Mutating a minibinder against a Methanosarcina cell surface protein

The target was a cell surface protein from Methanosarcina, or possibly one domain of it.

Target sequence: MGSSVQQSTAPASVDKVSTTAVKNGIATAYWLELQAYPSTNTRALWLNVDNDWRYLSKPSSNIETSVQNAFANPDVFQVKVWYSGQKIVGLVVMTK

Starting binder: QEITLDDDDFEIEPGKSKKDIEYMGINLDSLDDDDDDDFIDLLRLILKDIKGVNSFTLEFNDDDYTVTYEVRYDDDDDKYVFKLVKV

Predicted complex (target, then binder):
Amino acid sequence: MGSSVQQSTAPASVDKVSTTAVKNGIATAYWLELQAYPSTNTRALWLNVDNDWRYLSKPSSNIETSVQNAFANPDVFQVKVWYSGQKIVGLVVMTK
Amino acid sequence: QEITLDDDDFEIEPGKSKKDIEYMGINLDSLDDDDDDDFIDLLRLILKDIKGVNSFTLEFNDDDYTVTYEVRYDDDDDKYVFKLVKV
């Protein structure tokens, strides 16, 4: 019996995302939560896409660094985001 | 370990890529765990949108671990080939 798909343990009430409802767009701004000190170690990366803030829980350090680099060099890089509602399911940092 | 994706939905740009991907990340925590195809479907959806890119690094992020692949397009087989790398 093979291993099944890993269970999602996201703390938000968003249980599951179907890929048929996924949209994409270019992020125009980001916000990285830095308030781990007074709260739990749960944090999120927020990206503004299609005039609303979409979030990614528990971003890896590679994701954080890549997004910060992209917004530090906006003439060179863009961040394309795939999302469902307010939840980010994927992102790409690529040249323009 | 290698994973391949069919390219039935991809349009291949002959010998040309205008964009370089610095990083791609997919969040496995967000996917429905009742459907093993959701990961592959999301990956196909992303690759269809950014077609014309020959190679890049892909990171899958899950609750307790991160997996990294080097990905390239094999023009002989018309498929994306995923090669697992450490870290």
């Amino acid at each position: 019996m093979g291993s099944s798909v890993q269970q999602s343990t996201a703390p938000a009430s968003v249980d599951k995302v179907s890929t048929t409802a996924v949209k994409n767009g270019i992020a125009t701004a980001y916000w990285l939560e830095l308030q781990a000190y007074p709260s739990t170690n749960t944090r999120a990366l927020w990206l503004n896409v299609d005039n609303d803030w979409r979030y990614l829980s528990k971003p890896s350090s590679n994701i954080e660094t890549s997004v910060q680099n992209a917004f530090a060099n906006p003439d060179v890089f863009q961040v394309k985001v795939w999302y469902s509602g307010q939840k980010i399911v994927g992102l790409v940092v690529m040249t323009k | 370990q290698e994973i391949t994706l069919d390219d039935d939905d991809f349009e291949i740009e002959p010998g040309k890529s205008k964009k370089d991907i610095e990083y791609m990340g997919i969040n496995l925590d967000s996917l429905d765990d009742d459907d093993d195809d959701d990961f592959i479907d999301l990956l196909r959806l992303i690759l269809k949108d950014i077609k014309g890119v020959n190679s890049f690094t892909l990171e899958f992020n899950d609750d307790d671990y991160t997996v990294t692949y080097e990905v390239r397009y094999d023009d002989d087989d018309d498929k994306y080939v995923f090669k697992l790398v450490k870290v």

All structures and binding effects described here were predicted by a model, and none is an experimental result.

1. Mutating glycine 25 to valine was predicted to strengthen binding. Gly25, in the binder's second strand, had offered only a backbone hydrogen bond to target Leu91. Valine kept that bond and added side-chain contacts with Leu91 and Ile63, probably filling a hydrophobic gap with a residue well suited to strands. This variant became the parent.

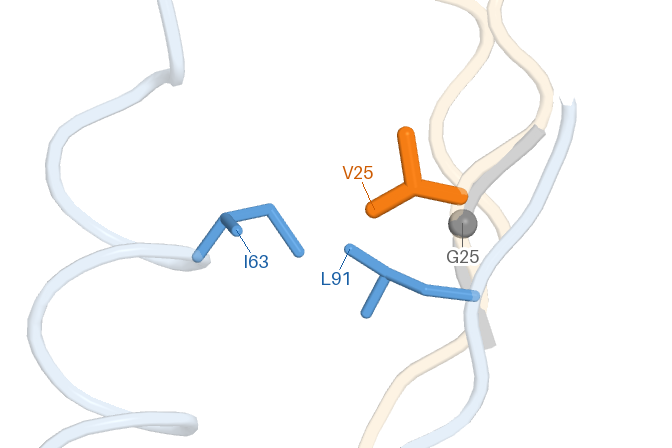
Glycine 25 to valine beside target Ile63 and Leu91, with the old side chain gray, the new one orange and target residues blue. Throughout, dashed lines are the polar contacts of just the one model drawn; the text counts only contacts that most of the models share.

2. Lysine 18 to tyrosine, together with aspartate 49 to tyrosine, left the binder far less likely to bind, by the model. It could no longer be placed reliably. Lys18 had only grazed target Thr95, whereas helical Asp49 had formed a salt bridge with target Lys80 and leaned on Trp82. Losing that charge pair is a plausible cause, but neither mutation was tested alone.

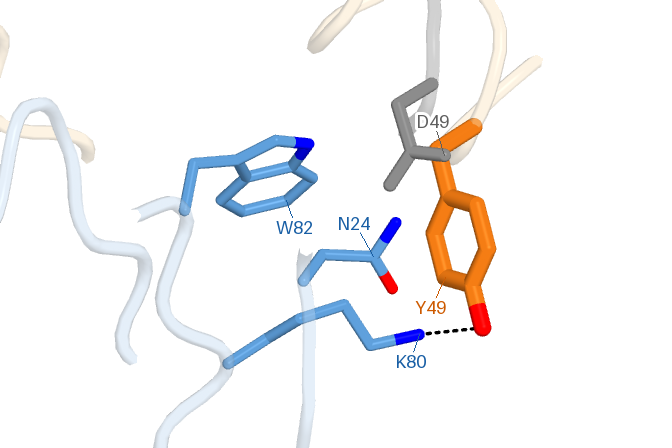
Aspartate 49 to tyrosine, with target Asn24, Lys80 and Trp82.

3. The tyrosine 23 to lysine variant underperformed in silico. In the second strand, Tyr23 had rested against target Asn62 and hydrogen-bonded to it. Lysine lost that bond, though it touched Asn62, Ile63 and Ser66 and retained the backbone pairing with Val93. A charge may be poorly accommodated against this target helix.

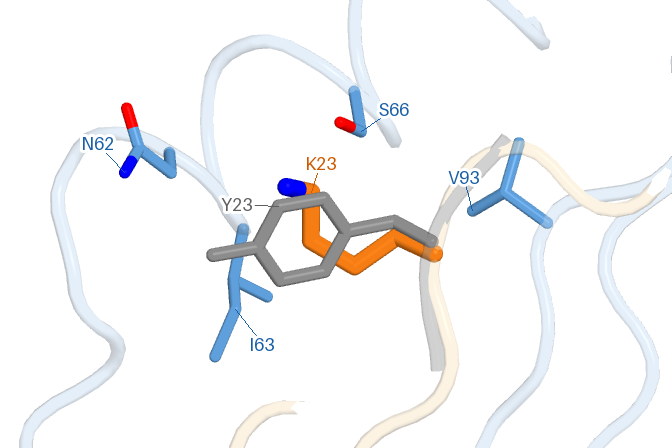
Tyrosine 23 to lysine, with target Asn62, Ile63, Ser66 and Val93.

4. Changing aspartate 34 to glycine left predicted binding about the same. Neither residue made a lasting target contact from this loop, and the parent was retained.

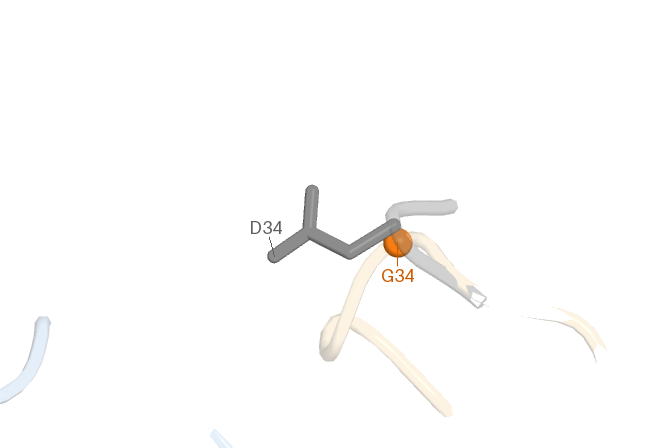
Aspartate 34 to glycine, with no target residue near enough to draw.

5. Isoleucine 50 to proline plus glutamate 59 to asparagine was predicted to weaken binding sharply, and the binder's placement became uncertain. Ile50 had lain against target Trp82 and Met94, while Glu59 had hydrogen-bonded to target Ser60. Proline could distort the third strand, and the shorter asparagine might fall short of its partner; their effects could not be separated.

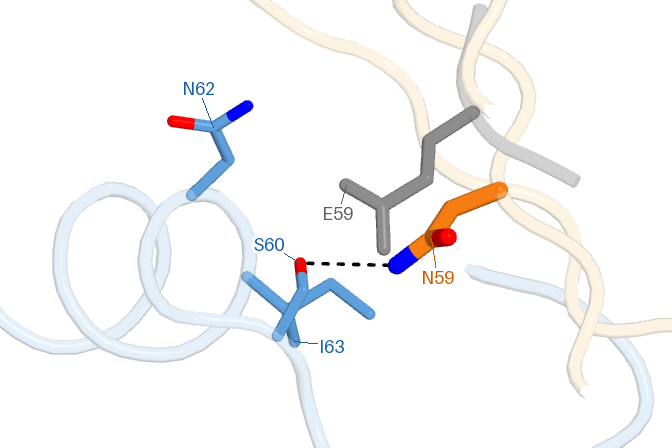
Glutamate 59 to asparagine, with target Ser60, Asn62 and Ile63.

6. With isoleucine 46 changed to lysine, the binder was much less likely to bind, by the model. Ile46 had reached from the binder's helix to target Trp82, and with lysine no dependable complex emerged. The likely cost was placing a charge in a hydrophobic contact.

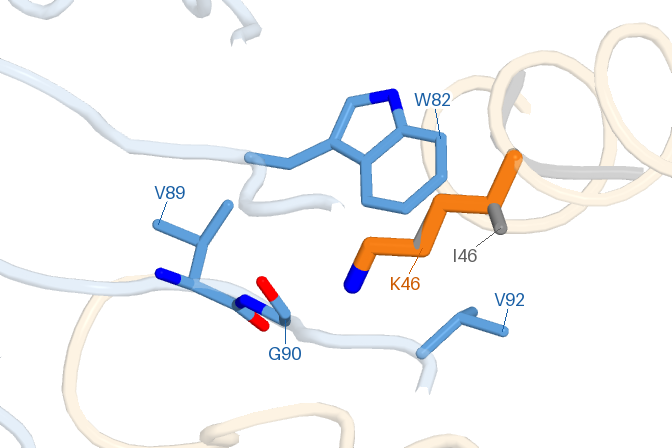
Isoleucine 46 to lysine, with target Trp82, Val89, Gly90 and Val92.

7. A variant combining tyrosine 23 to valine with aspartate 41 to leucine underperformed in silico. Val23 stayed paired with target Val93 and touched it, but lost tyrosine's contacts with Asn62, perhaps being too short to reach the helix. Leu41 gave up a marginal contact with target Thr19. Either mutation could have contributed.

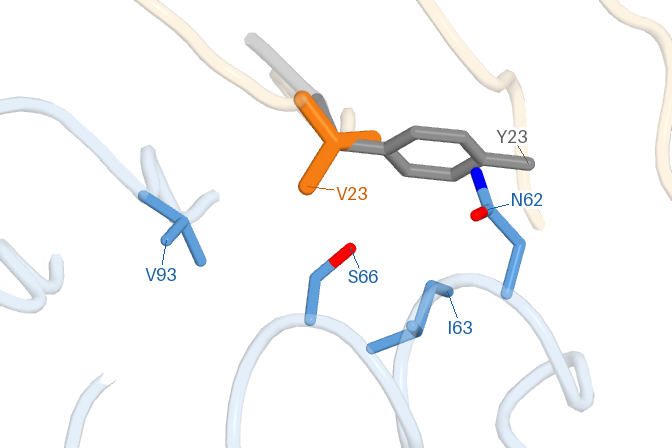
Tyrosine 23 to valine, with target Asn62, Ile63, Ser66 and Val93.

8. Isoleucine 46 to leucine was predicted to weaken binding. Leucine still met target Trp82, although binder Tyr23 lost its hydrogen bond to target Asn62. Taken with the lysine result, this suggested that position 46 depended on isoleucine's shape as well as its hydrophobicity.

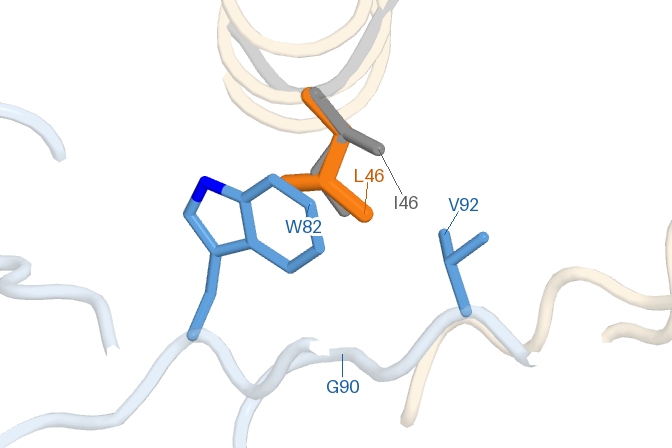
Isoleucine 46 to leucine, with target Trp82, Gly90 and Val92.

9. By the model, tyrosine 23 to serine made binding less likely. Serine kept the backbone bond to target Val93 and hydrogen-bonded to Ser66, but surrendered both the packing and the hydrogen bond at Asn62. A small polar group apparently could not replace the lost nonpolar surface.

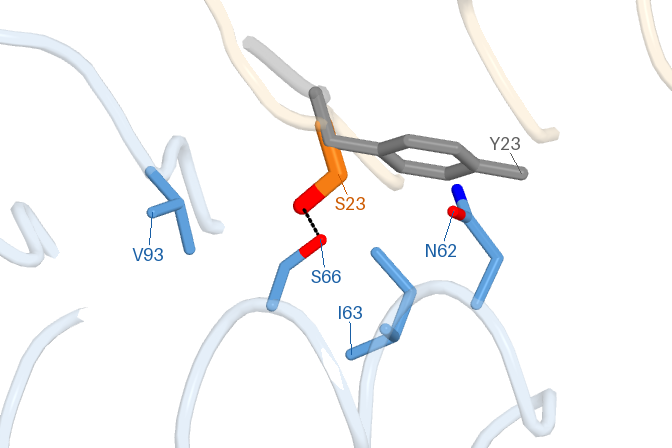
Tyrosine 23 to serine, with target Asn62, Ile63, Ser66 and Val93.

10. The tyrosine 23 to leucine variant outperformed the parent in silico. Leucine exchanged the contacts with target Asn62 for one with Ile63, keeping the pairing with Val93. Binder Glu59 gained a hydrogen bond to Asn62, but it had also done so in the valine and serine variants, so the hydrophobic fit against Ile63 seemed the better explanation. Leu23 was carried forward.

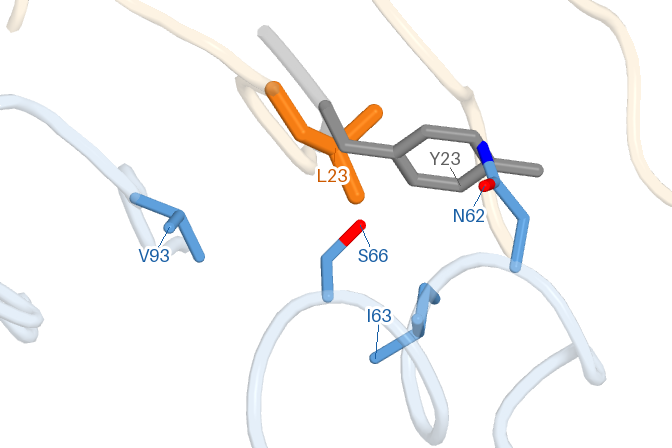
Tyrosine 23 to leucine, with target Asn62, Ile63, Ser66 and Val93.

11. Glutamate 2 to isoleucine, paired with threonine 4 to glutamate, was predicted to strengthen binding greatly. Neither N-terminal position engaged the target steadily, before or after. Elsewhere, binder Lys19, Asp20 and Leu23 gained contacts with target Met94, Thr95 and Asn62, respectively, while binder Leu45 let go of Val22 and binder Asn61 lost a hydrogen bond to the Ser57 backbone. The effect was presumably indirect and could not be assigned to either mutation. Both entered the parent.

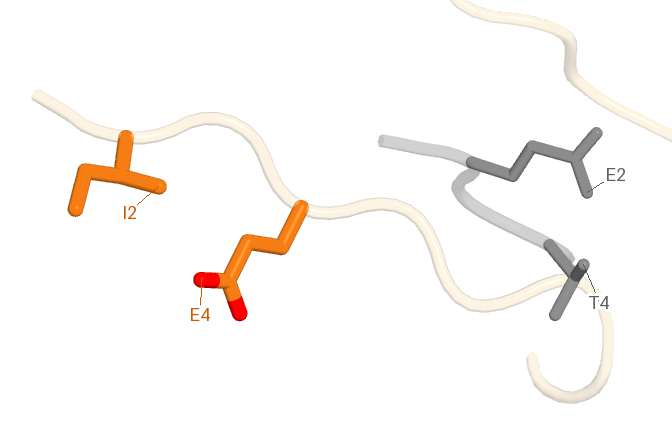
Glutamate 2 to isoleucine and threonine 4 to glutamate, with the old binder laid onto the new pose and no target residue near enough to draw.

12. The aspartate 36 to leucine variant underperformed badly in silico. This position in the binder's helix had no persistent target contact with either residue, yet the newly gained contacts with target Met94 and Thr95 disappeared, as did that of Leu23 with target Ser66. Aspartate often stabilizes the start of a helix, so its role may have been structural; direct contacts offered no explanation.

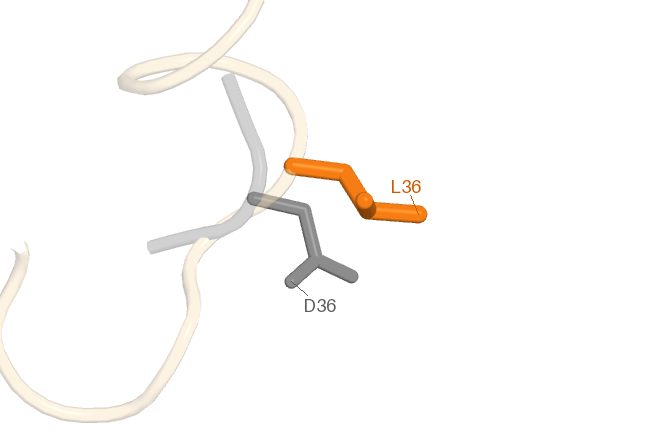
Aspartate 36 to leucine, with no target residue near enough to draw.

13. Replacing leucine 23 with tryptophan made the binder far less likely to bind, by the model. Tryptophan kept the contacts with target Asn62, Ile63 and Val93 but lost Ser66. The binder shifted, pulling its Ile50 off target Val92 and its Asn61 off Ser60 and Ile63. The indole was probably too bulky for a site that suited leucine.

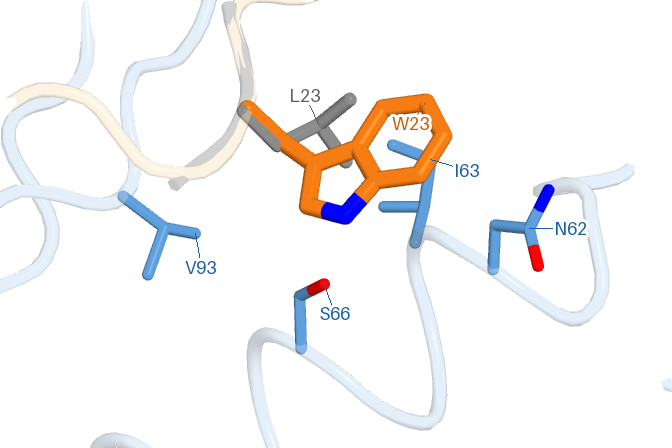
Leucine 23 to tryptophan, with target Asn62, Ile63, Ser66 and Val93.

14. Weaker binding was predicted for glutamate 22 to proline. Glu22 had lain against target Phe77 and Val93 and made a backbone hydrogen bond to the latter. Proline, which has no amide hydrogen, lost that bond and the Phe77 contact, while neighboring Leu23 slipped off target Asn62 and Ser66. Interrupted strand pairing was the likely cause.

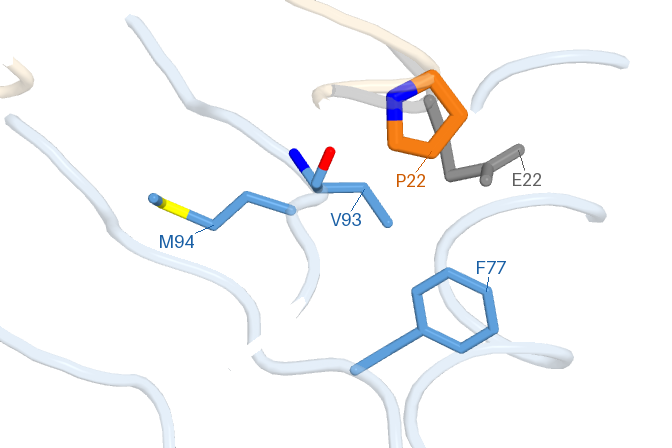
Glutamate 22 to proline, with target Phe77, Val93 and Met94.

15. Isoleucine 26 to valine fell far below the parent in silico. Both side chains merely brushed target Val89 and Gly90 from the second strand, so local contacts did not explain the drop. Binder Lys19 lost target Met94 and Lys96, and binder Ser30 lost Val89, although Leu45 gained contacts. The missing carbon may have supported the binder's own packing.

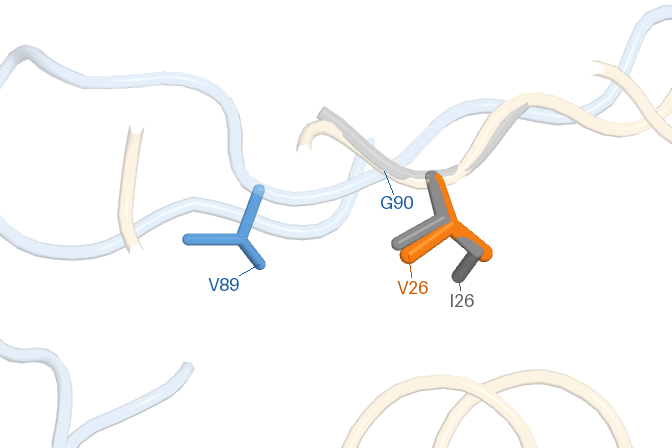
Isoleucine 26 to valine, with target Val89 and Gly90.

16. Aspartate 20 to glutamate was predicted to weaken binding. This loop residue kept its backbone hydrogen bonds to target Thr95 but no longer nestled against it, suggesting that the shorter side chain fitted better.

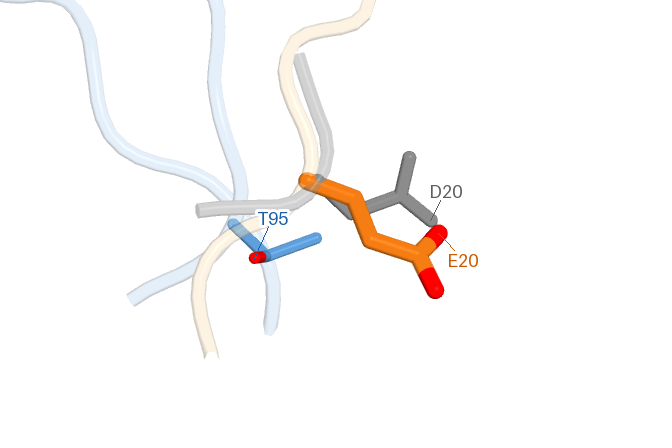
Aspartate 20 to glutamate, with target Thr95.

The best design was variant 11, carrying Ile2, Glu4, Leu23 and Val25. It far outperformed the starting binder in silico, and its interface was predicted with confidence.

Final binder: QIIELDDDDFEIEPGKSKKDIELMVINLDSLDDDDDDDFIDLLRLILKDIKGVNSFTLEFNDDDYTVTYEVRYDDDDDKYVFKLVKV

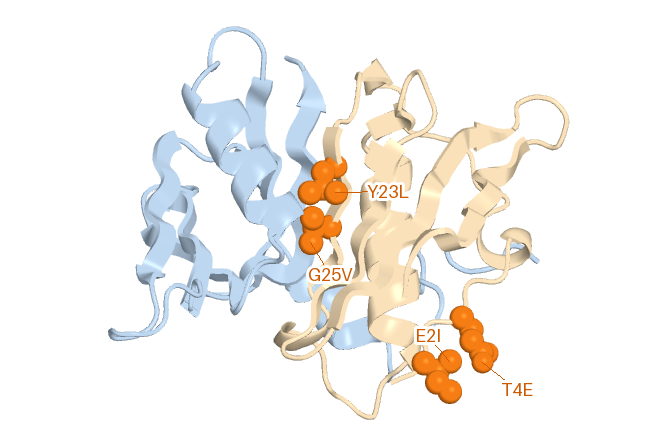
The final complex, with the target pale blue, the binder pale orange and side chains that differ from the start as orange spheres.

The predictions favor a binder that pairs with the target's strand from Val89 to Thr95, through backbone hydrogen bonds at binder positions 20, 22, 25 and 27. Along that stretch they favor aspartate at 20, a medium-sized aliphatic residue, leucine, at 23 against the Asn62–Ser66 helix, and valine at 25 against Ile63 and Leu91. On target Trp82 they prefer isoleucine at binder position 46. The best design also kept Ile50 there and Asp49 opposite Lys80, though these were changed only in double mutants.

The model disfavors proline in the pairing strand, charged, small polar or very bulky residues at 23, and lysine or even leucine at 46. It also favors keeping binder Ile26 and Asp36 and the Ile2–Glu4 pair, which mattered greatly despite little or no direct contact with the target.